The target was a bacterial DUF86 domain-containing protein.

Target sequence: MRDYKLYLSDILESAKKILDYTKNITYDEFMLDSKTIDAVVRNLEIIGEAANKIPEKITALYPEIPWRSMIGMRNLLVHEYFGVSIKIIWETIKRDIPDLIKKIENINL

Starting nanobody, numbered sequentially along the chain: QVQLQESGGGLVQAGGSLRLSCAASGNPDDLRVMGWYRQAPGKEREFVAAINTLGLTAYADSVKGRFTISRDNAKNTVYLQMNSLKPEDTAVYYCASRGREYWGQGTQVTVSS

The predicted pose of the binder on its target:
Amino acid sequence: MRDYKLYLSDILESAKKILDYTKNITYDEFMLDSKTIDAVVRNLEIIGEAANKIPEKITALYPEIPWRSMIGMRNLLVHEYFGVSIKIIWETIKRDIPDLIKKIENINL
Amino acid sequence: QVQLQESGGGLVQAGGSLRLSCAASGNPDDLRVMGWYRQAPGKEREFVAAINTLGLTAYADSVKGRFTISRDNAKNTVYLQMNSLKPEDTAVYYCASRGREYWGQGTQVTVSS
């Protein structure tokens, strides 16, 4: 079984990829860039999968990290992808992802 | 590396038209979404229009219905047809690729009243 720190590293890596893929673009440009949208969606799914594999005894130590939100976003994308607006994905990128990175980086990895 | 060269700017009367062109070269992945931004004196650059390789477009509300973006994929050239120009359209217009990562040198558009 993987060390939970490997799953935290996976979350951090995927979150940083999302920021790198979407730096310097606007929402209007994001909507036109299906390759970047697909890459972002894949990394959001990776984040949720990794979060779901971290034991509760570990997630309880870091209540400031939005574990349920990460898992919830992955579940929405898997089951209702075309029902999830591109705007919601964009807001996640701009509001939640930078905050997640800061919170994960505060963990001693 | 991406290179972008704008042309077609100038002085035009209010109500008139101009057509801007942007010749692009570089990695095709960096040219998937191309567009135009503009910057008026003392203001931040603002989004104007964008187009992808399939011809799908997006426009800022302030130009919708008056400006039309198009592209010629064979020539790697993007065009901005600007109709019904207003004095508030006066700005330096920048061709851009991959959002705001790559910029041209800009072309001045001045709309006189």
């Amino acid at each position: 079984m993987r060390d939970y720190k490997l799953y935290l590293s996976d979350i951090l890596e995927s979150a940083k990829k999302i920021l790198d893929y979407t730096k310097n673009i606007t929402y209007d440009e994001f909507m036109l860039d299906s390759k970047t949208i697909d890459a972002v969606v894949r990394n959001l799914e990776i984040i949720g999968e990794a979060a779901n594999k971290i034991p509760e005894k570990i997630t309880a130590l870091y209540p400031e990290i939005p574990w349920r939100s990460m898992i919830g976003m992955r579940n929405l994308l898997v089951h209702e992808y075309f029902g999830v607006s591109i705007k919601i994905i964009w807001e996640t990128i701009k509001r939640d992802i930078p905050d997640l990175i800061k919170k994960i980086e505060n963990i001693n990895l | 590396q991406v290179q972008l060269q704008e042309s077609g700017g100038g002085l035009v009367q209010a109500g008139g038209s101009l057509r801007l062109s942007c010749a692009a070269s570089g990695n095709p992945d960096d040219l998937r979404v191309m567009g135009w931004y503009r910057q008026a004196p003392g203001k931040e650059r603002e989004f104007v229009a964008a187009i992808n390789t399939l011809g799908l477009t997006a426009y800022a509300d302030s130009v919708k219905g008056r400006f039309t973006i198009s592209r010629d994929n064979a020539k790697n050239t993007v065009y901005l047809q600007m109709n019904s120009l207003k004095p508030e359209d006066t700005a330096v217009y920048y061709c851009a690729s991959r959002g705001r990562e790559y910029w041209g040198q800009g072309t001045q558009v001045t709309v006189s009243s």

All structures and binding effects described here are computed predictions, and none should be taken as an experimental result.

The first step was V33I, in the binder's CDR1, where valine lay against target E29, L32 and D33. The predicted effect was a probable loss of affinity relative to the starting design, which remained the baseline. The variant had no reliable pose, leaving it unclear why an extra methyl group hurt in this setting.

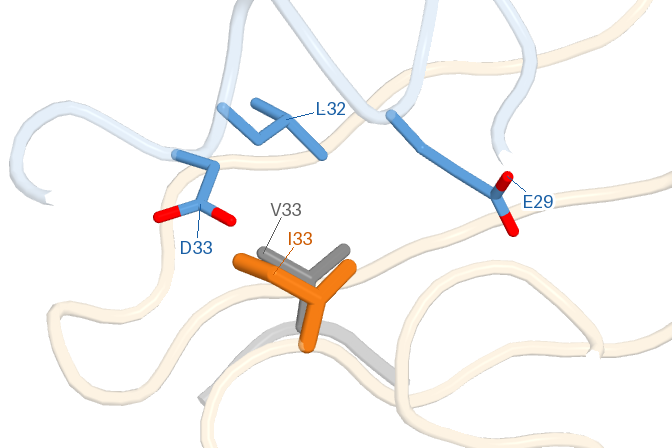
V33I beside target E29, L32 and D33, with the old side chain in gray, the new one in orange and target residues in blue. Throughout, dashed lines are the polar contacts of just the one model drawn; the text follows the consensus of the predictions, so the two can differ.

Next came A50I in CDR2, where alanine only grazed target E29 and L32. With this substitution, modelled binding came out weaker, and it was set aside. No dependable pose emerged to show how the larger side chain sat in this background.

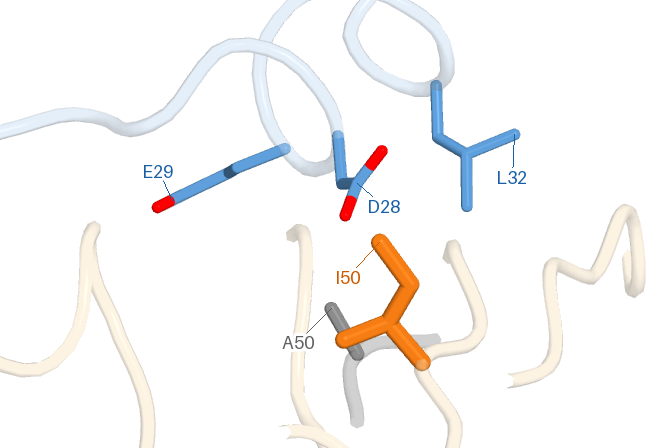
A50I beside target D28, E29 and L32.

G99Y replaced a CDR3 glycine that brushed target N24, I25 and E29. The computed verdict was unfavorable, and glycine stayed. The complex could not be modelled with confidence; the loop may have needed glycine's small size or its backbone freedom.

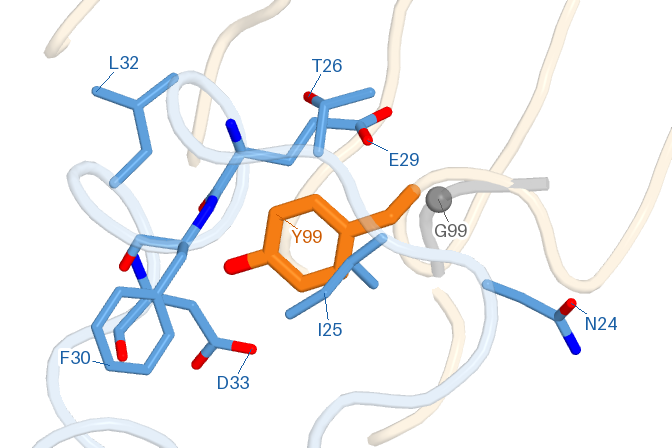
G99Y laid onto the earlier pose, near target N24, I25 and E29.

R98G and R100G were then made together in CDR3. Binder R98 had lightly touched target N24 and I25, while R100 rested on N24 and shared a backbone-to-backbone hydrogen bond with it. The pair underperformed the baseline in prediction and was dropped. The pose was uncertain, perhaps because the loop had become more flexible and lost positive charge near an acidic surface.

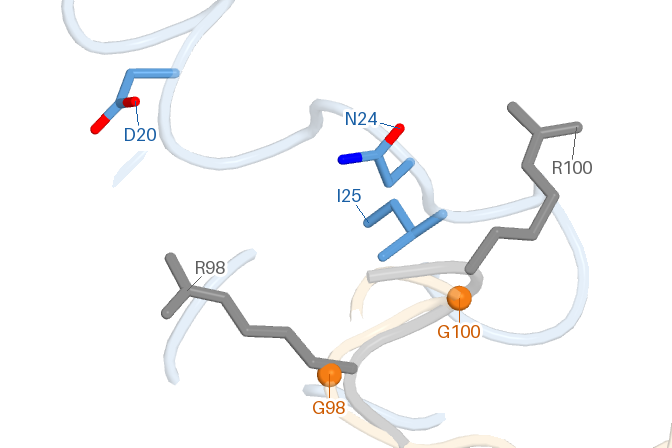
R98G and R100G laid onto the earlier pose, near target D20, N24 and I25.

S97N altered a CDR3 serine with no lasting target contact. The model pointed to a gain in affinity, and this became the baseline. Asparagine itself only skimmed target E29, but neighboring binder R98 now hydrogen-bonded to the backbone of target Y21, lay against I25 and formed a salt bridge with D33. Meanwhile, framework residues Y37 and F47 lost their contacts with target E29. The benefit was probably indirect, with asparagine favoring a loop shape that brought the arginine into play.

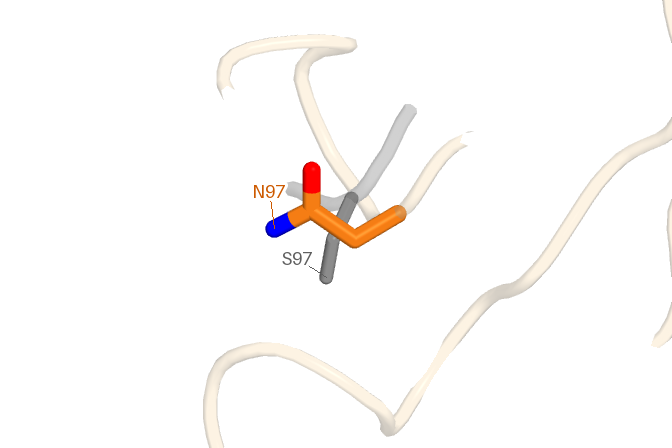
S97N, with no target residue near enough to be drawn.

The following step combined A50I and L56G in CDR2, where both old residues made only glancing contact with target L32. Predicted binding came out stronger, and both were kept. Isoleucine packed against target D28, E29 and L32, while glycine still just brushed L32. Binder V33 lost contact with target E29, and F47 with D28. Added nonpolar packing plausibly helped, but since A50I alone had fared poorly, it seemed to depend on N97, G56 or both.

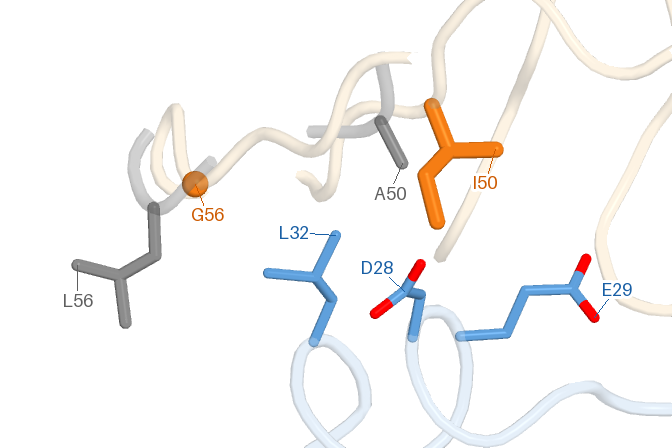
A50I and L56G with target D28, E29 and L32.

N52Q lengthened a CDR2 asparagine that lay against target L32 and hydrogen-bonded to its backbone. The modelled verdict was strongly unfavorable, and asparagine was retained. No trustworthy pose was found. A bond to backbone demands precise geometry, and an extra methylene may have carried the amide past its partner.

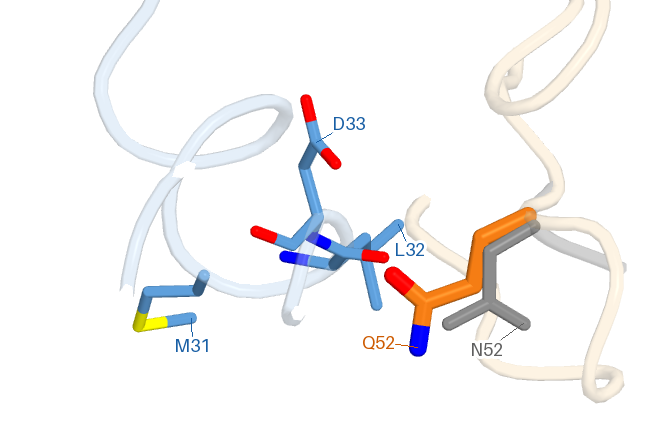
N52Q laid onto the earlier pose, near target M31, L32 and D33.

I50A was then paired with R98K. Binder I50 had covered target D28, E29 and L32; R98 had paired with D33, rested on I25 and hydrogen-bonded to T36 and the Y21 backbone. In prediction, the pair fell far short of the baseline and was discarded. It had no settled pose. Alanine offers less packing surface, and lysine keeps arginine's charge without its broad array of hydrogen-bond donors, so either could have been responsible.

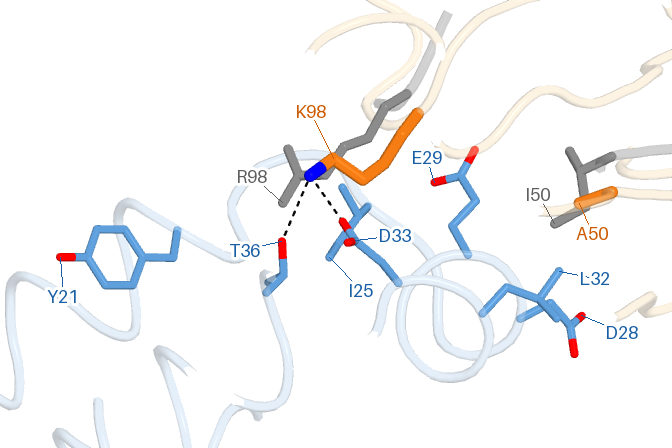
R98K and I50A with target Y21, I25, D28, E29, L32, D33 and T36.

Another step joined I50A to A58I, both in CDR2. Binder I50 had lain across target D28, E29 and L32, and A58 against D28. The computed result was a large loss of affinity, and neither was kept. The pose was unresolved, but bulk at position 58 apparently could not replace bulk at 50, and may itself have crowded the target's aspartate.

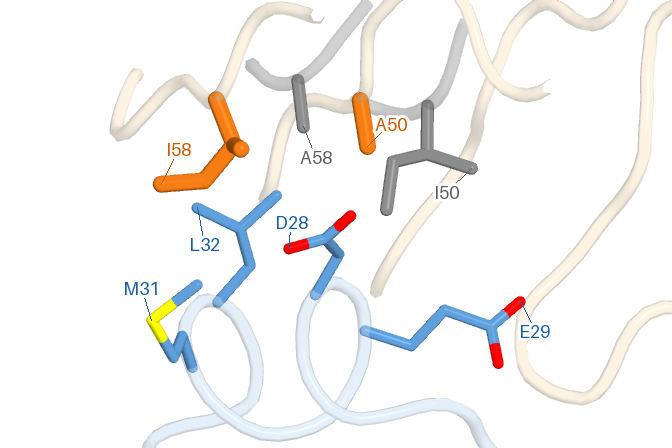
A58I and I50A with target D28, E29, M31 and L32.

T57I and G99K came next. Binder T57, in CDR2, had grazed target L32, while the G99 backbone by now hydrogen-bonded to target E29. With these substitutions, predicted binding came out much weaker, and the baseline stood. No reliable pose was obtained. Lysine might seem suited to a nearby glutamate, but it could have disturbed the backbone bond; its effect could not be separated from that of T57I.

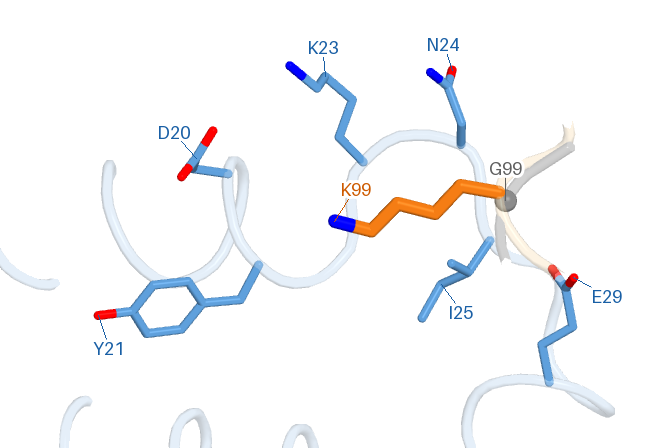
G99K laid onto the earlier pose, near target Y21, N24, I25 and E29.

I50L exchanged the binder isoleucine lying against target D28, E29 and L32 for its isomer. The computed verdict was favorable, and leucine entered the baseline. It touched the same residues, so the contacts alone did not explain the gain. Branching farther from the backbone may have let it fit better against the target's leucine and the carbon stems of the acidic side chains.

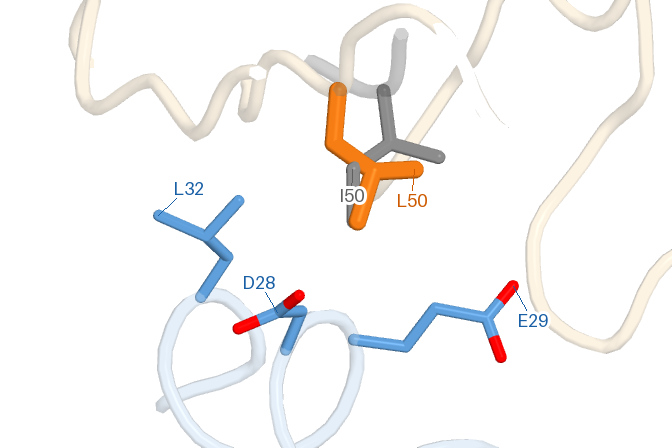
I50L against target D28, E29 and L32.

V33I was then combined with L54E. Binder V33 had rested on target L32 and D33, whereas L54, in CDR2, had no persistent target contact. The pair outperformed the baseline in the model and was carried forward. Isoleucine kept valine's partners, and glutamate made no stable contact, leaving the cause unclear. Because V33I had been unfavorable in the starting design, either the altered surroundings now suited it or L54E supplied the benefit.

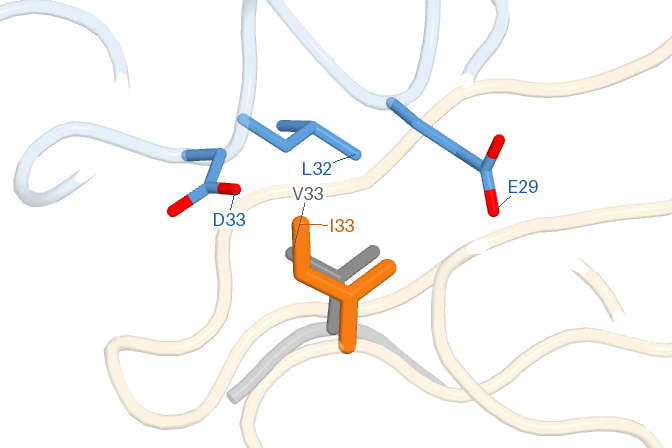
V33I with target E29, L32 and D33.

L50V shortened the binder leucine that spanned target D28, E29 and L32. The prediction was a probable loss of affinity, so leucine stayed. Valine still packed against L32 but no longer against the acidic residues, suggesting that this position needed reach as well as nonpolar character.

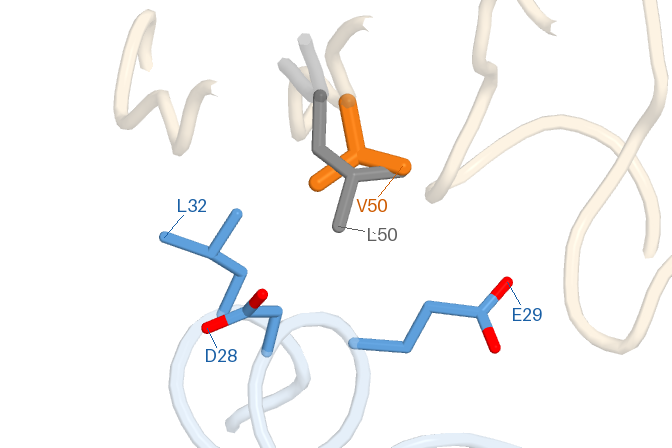
L50V beside target D28, E29 and L32.

N97D replaced the CDR3 asparagine that skimmed target E29. Modelled binding came out far weaker, and the substitution was rejected. Aspartate made similarly faint contact, but binder R32 lost its hydrogen bond to target T36, and binder N52 its packing against target L32. As the two side chains have nearly the same shape, likely causes were a negative charge near the target's glutamate or loss of the amide's hydrogen-bond donor.

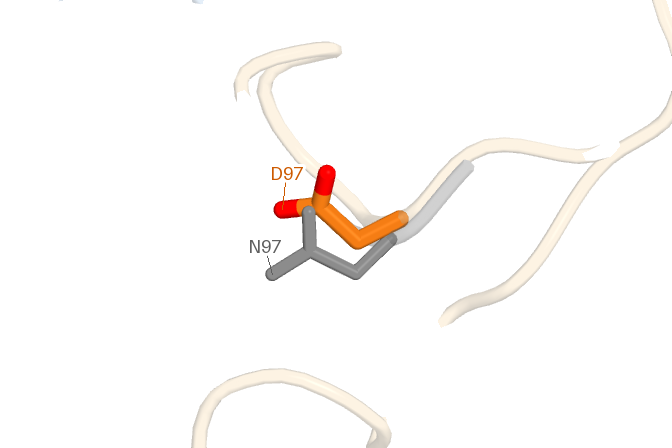
N97D, with no target residue within drawing range.

L50V was next paired with R98H. Binder L50 had covered target D28, E29 and L32, and R98 had engaged Y21, I25, D33 and T36. The predicted verdict was heavily unfavorable, and both were dropped. Valine only brushed target E29 and L32, while histidine merely grazed E29 and reproduced none of arginine's interactions. The loss exceeded that of L50V alone, suggesting that the shorter, mostly neutral histidine added to the damage.

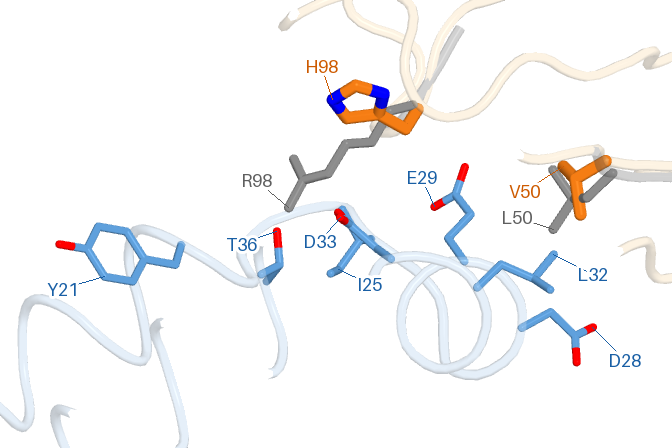
R98H and L50V with target Y21, I25, D28, E29, L32, D33 and T36.

I33V and N97S restored two starting residues. Binder I33 had lain against target L32 and D33, and N97 had lightly touched E29. This pair ranked far below the baseline in predicted binding and was not kept. Valine retained isoleucine's partners, but serine made no steady contact, and binder R98 no longer packed against target I25. That fitted the idea that N97 helped position the arginine, although I33V may also have contributed.

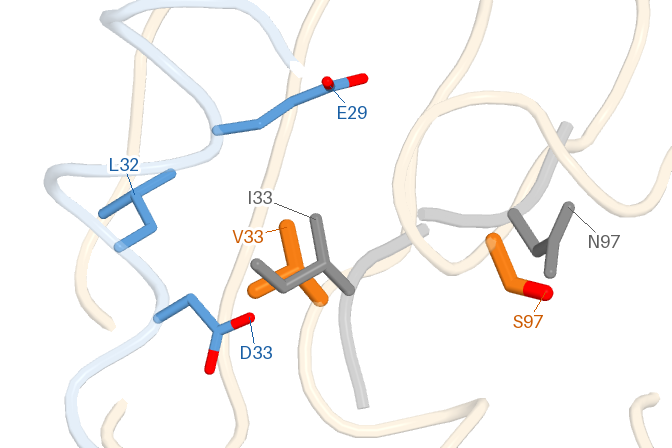
I33V and N97S with target E29, L32 and D33.

N52L and G99N were made together. Binder N52 had packed against target L32 and bonded to its backbone, and the G99 backbone had bonded to target E29. The model indicated a large loss of affinity, leaving the baseline unchanged. No convincing pose emerged. Leucine's side chain cannot hydrogen-bond, and asparagine may have strained the loop at position 99, so both polar links were at risk.

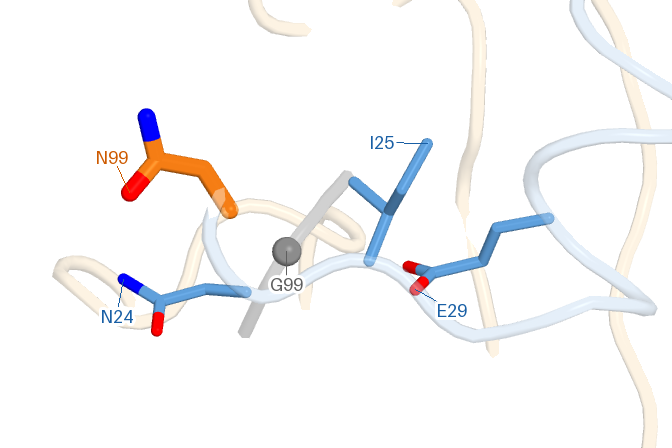
G99N laid onto the earlier pose, near target N24, I25 and E29.

I33P was combined with R98N. Binder I33 had rested on target L32 and D33, while R98 had reached Y21, I25, D33 and T36. Computed binding came out much weaker, and neither was retained. Proline kept only the contact with target D33, asparagine had no stable partner, and binder G99 lost its bond to target E29. Reduced packing around target L32 and the missing salt bridge probably both mattered.

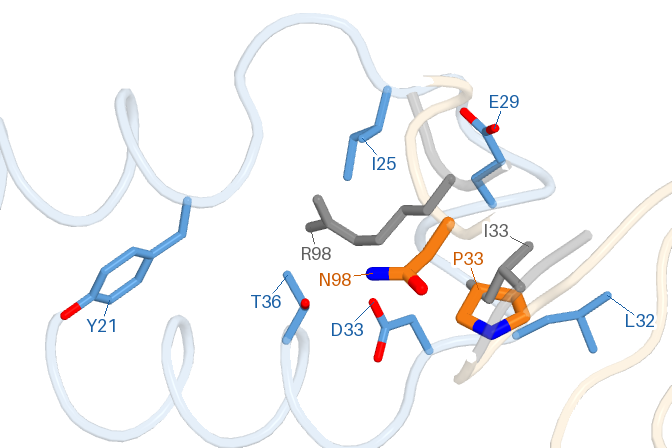
I33P and R98N with target Y21, I25, E29, L32, D33 and T36.

N97S was also tried with G99A. Binder N97 had grazed target E29, to which the G99 backbone was hydrogen-bonded. The modelled verdict was strongly unfavorable, and the pair was set aside. Serine had no lasting contact, and alanine only brushed target N24, I25 and E29, without the backbone bond. Binder R32 lost its bond to target T36, and R98 its packing against I25. These small changes may together have shifted CDR3 and loosened the wider interface.

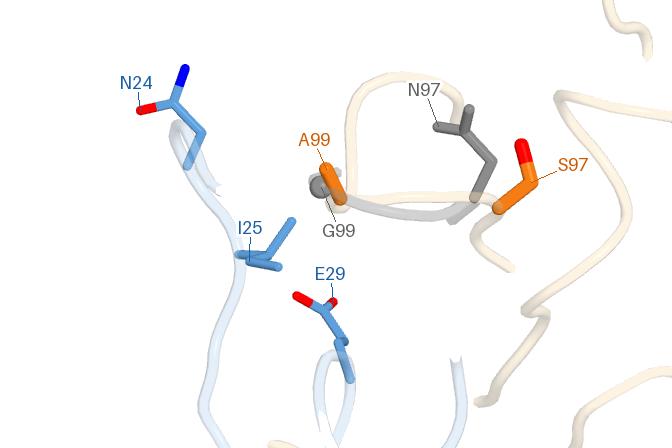
G99A and N97S with target N24, I25 and E29.

The best design overall was the baseline established by V33I and L54E, which also carried A50L, L56G and S97N. It had a confidently modelled interface and was predicted to bind far better than the starting nanobody.

Final sequence: QVQLQESGGGLVQAGGSLRLSCAASGNPDDLRIMGWYRQAPGKEREFVALINTEGGTAYADSVKGRFTISRDNAKNTVYLQMNSLKPEDTAVYYCANRGREYWGQGTQVTVSS

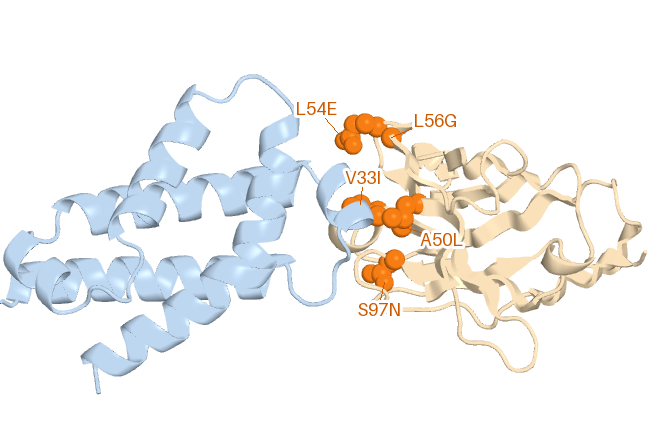
The whole final complex, with the target in pale blue, the binder in pale orange and side chains that differ from the start as orange spheres.

The predictions favored a binder that surrounded the target's helical L32 with close packing and met the nearby charges with complementary ones. Leucine was the best residue tried at binder position 50, spanning target D28, E29 and L32, with I33 against target L32 and D33 and a small A58 against D28. Position 52 favored asparagine, whose short amide bonded to the target's L32 backbone.

In CDR3, the models favored arginine at 98 to link target Y21, I25, D33 and T36, a neutral asparagine at 97 that apparently supported it, and glycine at 99 for a backbone bond to target E29. Binder R100 added a salt bridge to target E29 and a bond to the N24 backbone. In CDR1, binder R32 engaged target D33 and T36 despite lying near the like-charged K35, which paired with binder D29. Binder E54 and G56 arrived only alongside other substitutions, so their individual value remained unknown.

The predictions argued against shrinking binder position 50, lengthening 52 or placing a negative charge at 97. Every variant that replaced R98 or G99 also fared worse, though most carried a second substitution. Larger nonpolar residues at 33 and 50 appeared in improved designs only after N97 was in place and with a partner substitution, so the packing that the models favored seemed to depend on the surrounding loops.